# Shaping a minibinder against a Deinococcus GAF domain-containing protein

The target is a GAF domain-containing protein from Deinococcus.

Target sequence: MTHNPALARERRVALVRDLGILDTPPEQSFDLVAQGLARVYQVPVAMVTFLDQDRQFIKAVAGTDARHRPLTETFCQHTLSSDSVLVIPDLIEDDRGQHHPLVTGPPHVRFYAGAPILVDGVHVGTLCIFDLMPRTLSPQQVDGLAQLARMVAITVQARRYGPAILLEAPRSTAKQNPDR

Starting binder: MAEKLIEELRELIEIIKRNDDNKEFRKIYLEILMAIFSELFRRLSGDESDELIELYNEFEEILR

Co-folded model of the target and the binder:
Amino acid sequence: MTHNPALARERRVALVRDLGILDTPPEQSFDLVAQGLARVYQVPVAMVTFLDQDRQFIKAVAGTDARHRPLTETFCQHTLSSDSVLVIPDLIEDDRGQHHPLVTGPPHVRFYAGAPILVDGVHVGTLCIFDLMPRTLSPQQVDGLAQLARMVAITVQARRYGPAILLEAPRSTAKQNPDR
Amino acid sequence: MAEKLIEELRELIEIIKRNDDNKEFRKIYLEILMAIFSELFRRLSGDESDELIELYNEFEEILR
């Protein structure tokens, strides 16, 4: 009785909508994450995504033009049952992927990993990577993906705070007066 | 208001300080943290901005 999927879904949908992230234009802070993921993991596709009631909104992506998908057509839906990083080393050997159109047909995706984006303990989205070859991730790589997802969670939460005050990056000021 | 968020950022920076064993991840973390600080500096003011500046100075020491 400690798990209620319908209540968890309700909480997720309410929070992700309250964050004001859905259907917003691209932003550099999220684009840098997607681009950095693709570079560091050397994968063709990386995404920063948020999970609404019936769809995935792709806030940032490297390697494709996709912007949204029905939730039931994503691999990211499978991250919703745990706060842990999901790693599927080879989708053709996994029940969650072996019949998926993106696996059985072009582009023939083979690898998926997804780290939950958690805000107030609620799974509002997924930071994910895909490859056309099977892969394994070291424990350090798994932890790195989780930490990057935590960074995204901080970035998206920043949107809850008041109007931006445009300051130039205070590199020199911060060094001069750190205690002021 | 933003106190919890700044503390989450502080905890993340401390974790990275303790786990400095992969240079490739370090590079991406630093790039993304810089972008986070830039966004937060745009949005926070007053005492919260002062706290953020102190945290940024700690972060810069890690860069060296």

All structures and binding outcomes here are computational predictions, and none has been measured.

## The second helix

In trial 1, the Y29K variant is predicted to perform better against the target than the starting design. The binder's Tyr29 hydrogen-bonds to target Gln147 and rests against Leu148 and Met151. Lysine gives up Leu148 but keeps the rest, so a slender chain with a polar tip seems able to replace the ring. Farther along, binder Arg43 gains a hydrogen bond to the backbone of target Ala158. This variant becomes the running best.

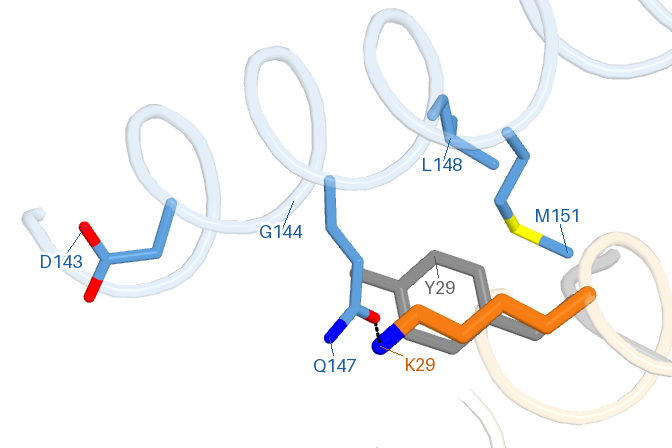
Y29K, with the old side chain in gray, the new one in orange and target residues, including Gln147, Leu148 and Met151, in blue. These views use one predicted model apiece and draw its polar contacts as dashes; some don't hold up in repeat predictions, and the text doesn't count them.

Carrying R42I and R43W in trial 2, the binder is expected to attach far less firmly. Its Arg42 only grazes target Leu166, but its Arg43 holds that backbone bond and lies along Ala158, Arg159 and Tyr161 through Pro163. Neither hydrophobic replacement finds a lasting contact. Arg43 looks like the greater loss, though the pair cannot be separated. Both arginines stay.

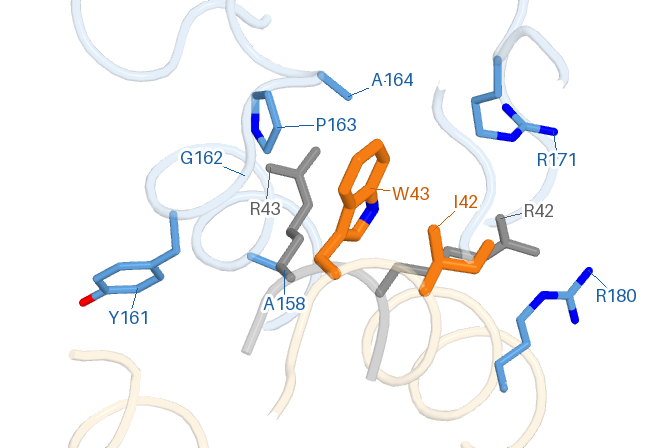
R42I and R43W near target Ala158 and Tyr161 through Ala164.

## Facing the target's Met151 and Ile154

For trial 3's L5F, E8Y and L12F variant, predicted affinity declines sharply. All three original side chains touch target Ile154, with binder Leu5 also reaching Gln157 and Tyr161, and binder Leu12 reaching Gln147 and Met151. With three aromatic rings there, the binder cannot be placed reliably, perhaps because this face has too little room. The changes are dropped.

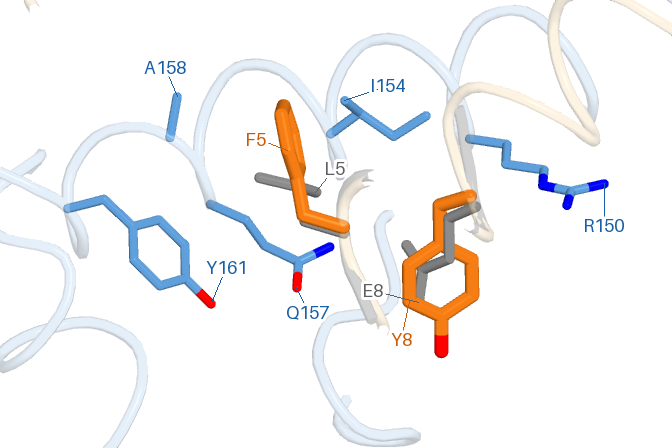
L5F and E8Y, laid onto the earlier design's pose, beside target Arg150, Ile154 and Tyr161.

Think of trial 4, I32A with I53E, as a predicted upgrade to binding. The binder's Ile32 touches target Val33 and Met151, while alanine keeps only Met151. On the third helix, Glu53 brushes target Lys175, where isoleucine had no regular partner. Binder Leu9 and Leu12 pick up target Ile154 and Arg150, respectively, although Arg43 loses its backbone bond. A smaller residue 32 may let the helices settle differently, but either change could be responsible. Both carry forward.

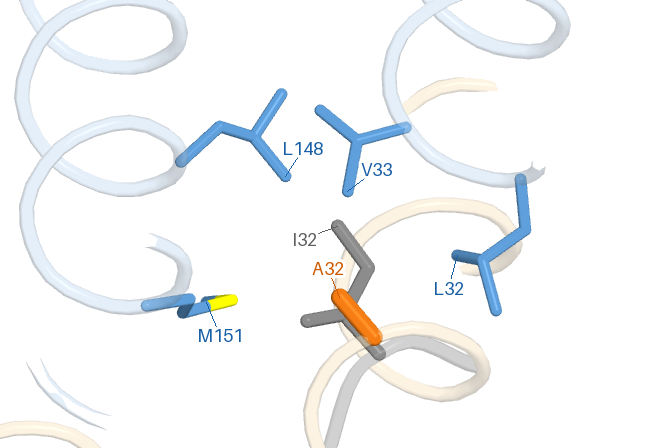
I32A among target Leu32, Val33, Leu148 and Met151.

## The third helix

Trial 5's Y56F and E60K variant is predicted to perform on par with the running best. The binder's Tyr56 and Glu60 only skim the target's Lys175 to Pro178 stretch, and their replacements make no persistent contact. Those glancing touches apparently matter little, and the running best is unchanged.

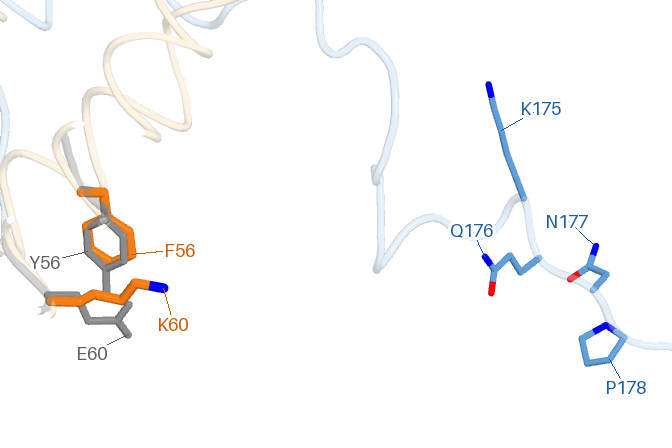
Y56F and E60K beside target Lys175 through Pro178.

## Around the target's Ile154 and Tyr161

With L5K and E53Y in trial 6, the binder is expected to hold on much less firmly. Its Leu5 had nestled against target Ile154, Gln157 and Tyr161, while its Glu53 hardly reached Lys175. The variant has no dependable bound position. A long, positive side chain may suit position 5 poorly, though the tyrosine could share the blame. Neither is kept.

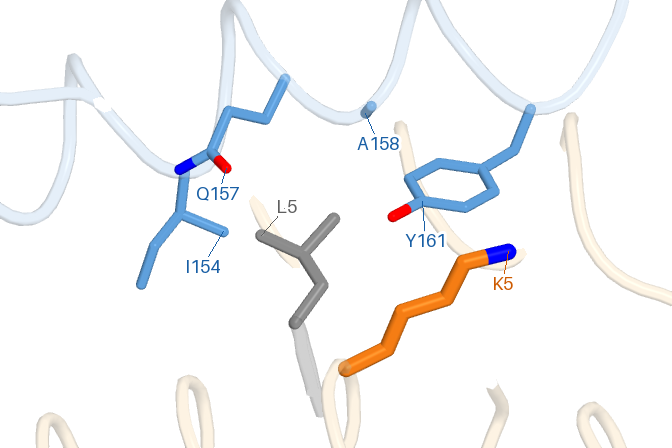
L5K, laid onto the earlier design's pose, near target Ile154, Gln157 and Tyr161.

For the L5D and S49R variant in trial 7, computed affinity improves. The binder's Asp5 retains leucine's contacts with target Ile154 and Gln157 and adds hydrogen bonds to Gln157 and Tyr161. A short carboxylate plausibly suits their amide and hydroxyl groups, which leucine cannot bond with. Binder Arg49 just reaches target Ile165, unlike the serine, and binder Glu24 gains a salt bridge to target Arg39, while a few other contacts lapse. Asp5 is the likelier contributor, but it is not tested alone. Both changes join the running best.

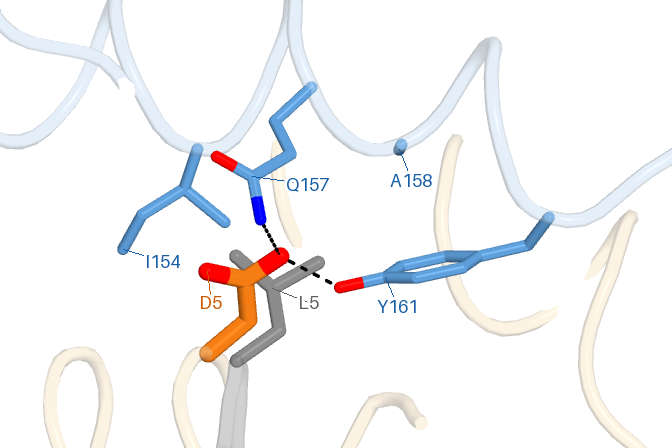
L5D with target Ile154, Gln157, Ala158 and Tyr161.

Trial 8, combining I16V, R42N and L44N, amounts to a large predicted downgrade. The binder's Arg42 now leans on target Ala164 and pairs backbone to backbone with Ile165, and its Leu44 sits against Tyr161. The asparagines lose all of this, leaving only a faint touch from Asn44 to Ile165. Binder position 16 grazes target Met151 either way, so the damage probably comes from loosening the end of the second helix. All three are discarded.

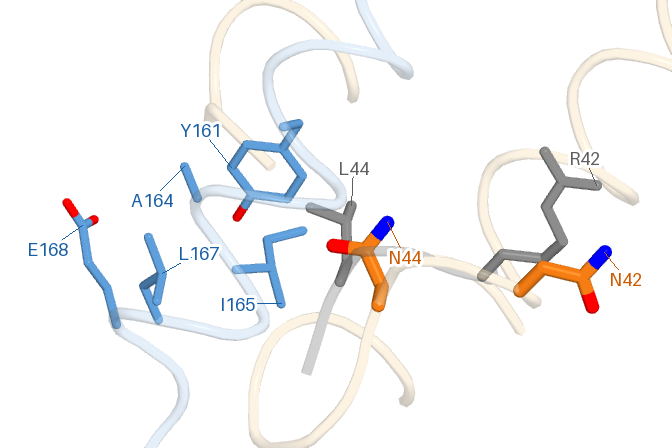
R42N and L44N near target Tyr161, Ala164 and Ile165.

In trial 9, the L12V and E39D variant is predicted to perform far worse than the running best. The binder's Val12 keeps target Arg150 and Met151 but misses Gln147, while position 39 only skims Thr155 and Ala158 in either form. Elsewhere, binder Glu24 loses its salt bridge, and binder Arg43 comes near the similarly charged target Arg159. Shortening both side chains may disturb the wider fit, but the local contacts hardly explain so large a drop. Neither change stays.

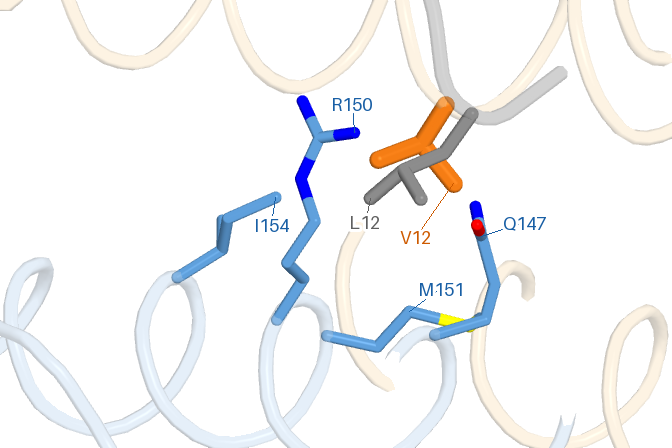
L12V beside target Gln147, Arg150, Met151 and Ile154.

Carrying A2P in trial 10, the binder is expected to attach about as firmly as before. Proline rests on target Tyr161 just as alanine does, and its ring is generally tolerated at the start of a helix. The running best keeps alanine.

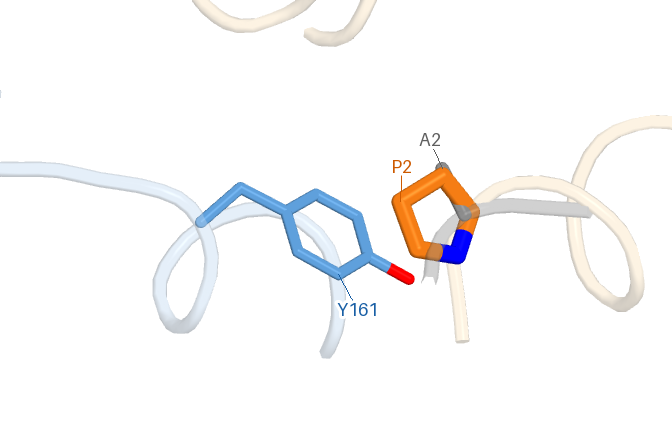
A2P next to target Tyr161.

## Where the second helix meets the target's helices

For trial 11's I28L, I36A and N57E variant, modelled affinity improves. The binder's Leu28 touches the same target residues as isoleucine: Gly36, Leu37, Val40 and Leu148. Binder Ala36 gives up target Met151, keeps Ile154 and gains a backbone hydrogen bond to Thr155, perhaps because less bulk lets the helix approach. Position 57 has no regular partner either way. Binder Met1, Leu9 and Ile15 also gain contacts. No single change can take the credit, and all three carry forward.

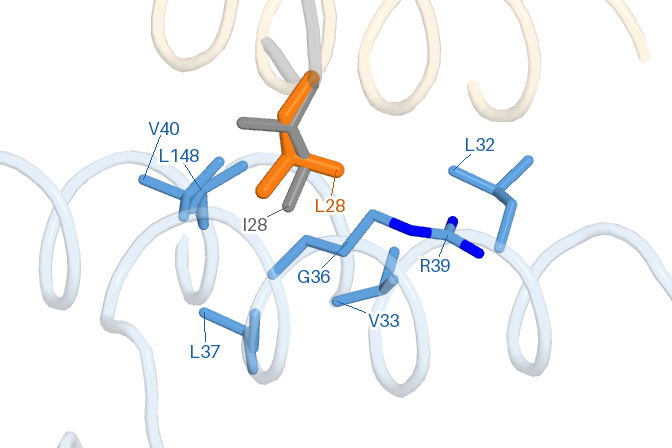
I28L among target Gly36, Leu37, Val40 and Leu148.

Think of L12E with L28R, trial 12, as a steep downgrade in predicted binding. The binder's Leu12 lies against target Arg150 and Met151, and its Leu28 covers the hydrophobic patch around Leu37, Val40 and Leu148. With both charged, no convincing complex emerges, probably because burying charges there is costly. The leucines remain.

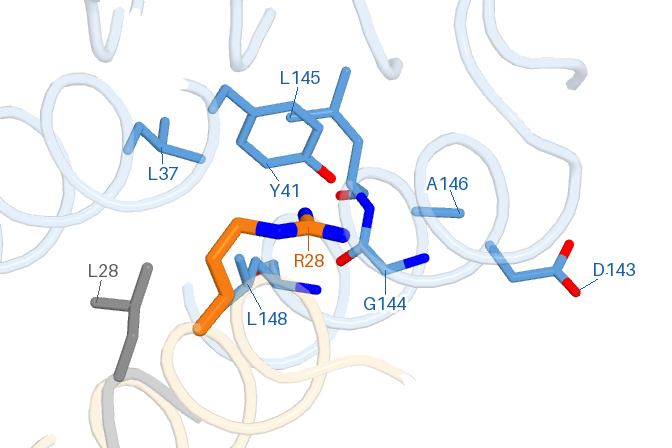
L28R, laid onto the earlier design's pose, near target Leu37, Tyr41 and Leu148.

In trial 13, the D20A and L40K variant is predicted to fare much worse than the running best. The binder's Asp20 sits in a loop with no stable target contact, whereas its Leu40 fits against target Ile154, Ala158 and Tyr161. The variant's placement is uncertain. A charge on that nonpolar surface is the likelier problem, though Asp20 might help shape its loop. Both changes are set aside.

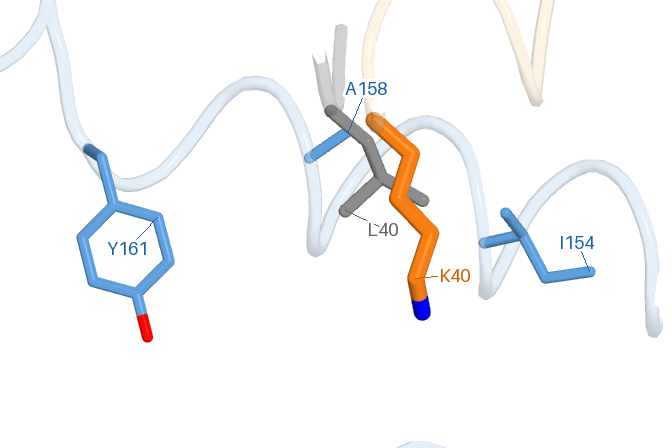
L40K with target Ile154, Ala158 and Tyr161.

With E8D and A32K in trial 14, the binder is expected to grip far less firmly. Its Asp8 preserves glutamate's salt bridge to target Arg150 and contact with Ile154. Its Lys32 reaches beyond alanine's lone partner, Met151, to target Val33 and Val152, and hydrogen-bonds to Thr155. Those extra contacts may come at the price of crowding a charge into a hydrophobic spot, and binder Asp5, Ile15 and Leu28 each lose an interaction. The running best stands.

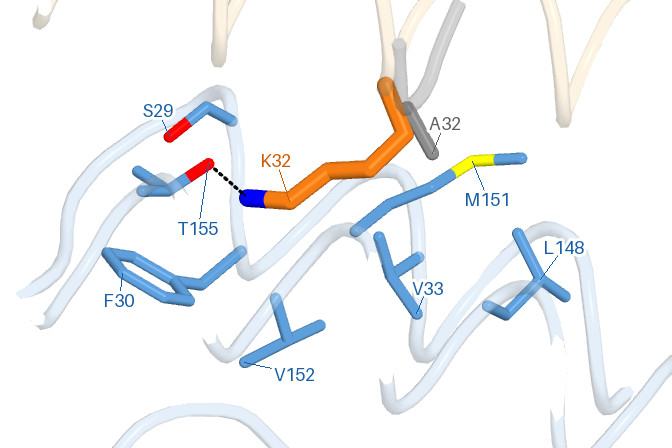
A32K among target Val33, Met151, Val152 and Thr155.

For trial 15's E24Q and K29E variant, predicted affinity declines. Binder position 24 only brushes target Val40 before and after. The binder's Lys29, by now, hydrogen-bonds to target Gln147 and lies across Leu148 and Met151, while glutamate keeps only Met151. Its shorter reach and opposite charge probably explain the loss. Neither change is adopted.

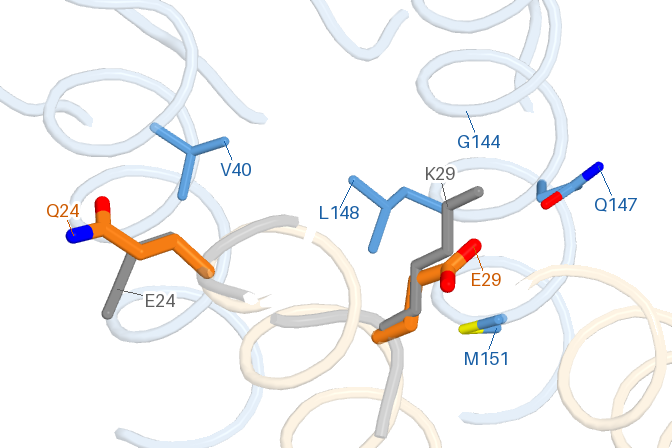
K29E and E24Q near target Val40, Gln147, Leu148 and Met151.

## The whole interface

The overall best design comes from trial 11 and is predicted to bind far better than the start. It carries L5D, I28L, Y29K, I32A, I36A, S49R, I53E and N57E.

Final binder: MAEKDIEELRELIEIIKRNDDNKEFRKLKLEALMAAFSELFRRLSGDERDELEELYEEFEEILR

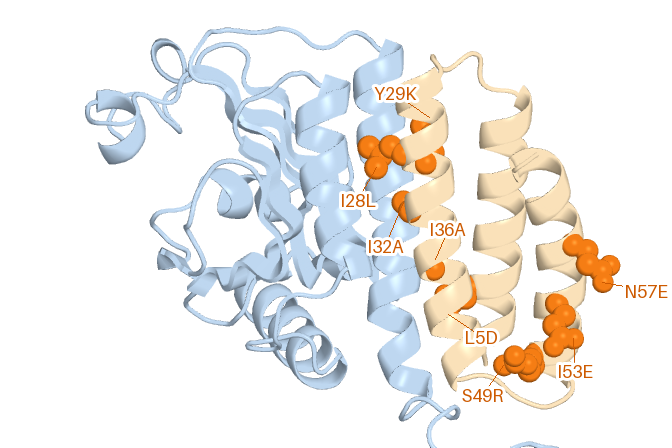
The final complex, with the target in pale blue, the binder in pale orange and side chains that differ from the start as orange spheres.

The predictions favor a hydrophobic center on the binder: Leu12 against target Met151, Leu28 on the Leu37, Val40 and Leu148 patch, and Leu40 and Leu44 against Tyr161. Alanines at binder positions 32 and 36 appear to suit the close approach between helices, though each arrives with other changes.

Around that center, they favor well-matched polar groups: binder Asp5 for target Gln157 and Tyr161, Glu8 for Arg150, Lys29 for Gln147, and Arg42 and Arg43 along the target's Ala158 to Ile165 stretch. The third helix contributes little direct contact.

Mostly on the evidence of combined changes, the predictions argue against charges at binder positions 12, 28, 32 and 40, lysine at 5, glutamate at 29, a cluster of aromatic rings on the first helix, and shortening Leu12 or replacing Arg42, Arg43 or Leu44.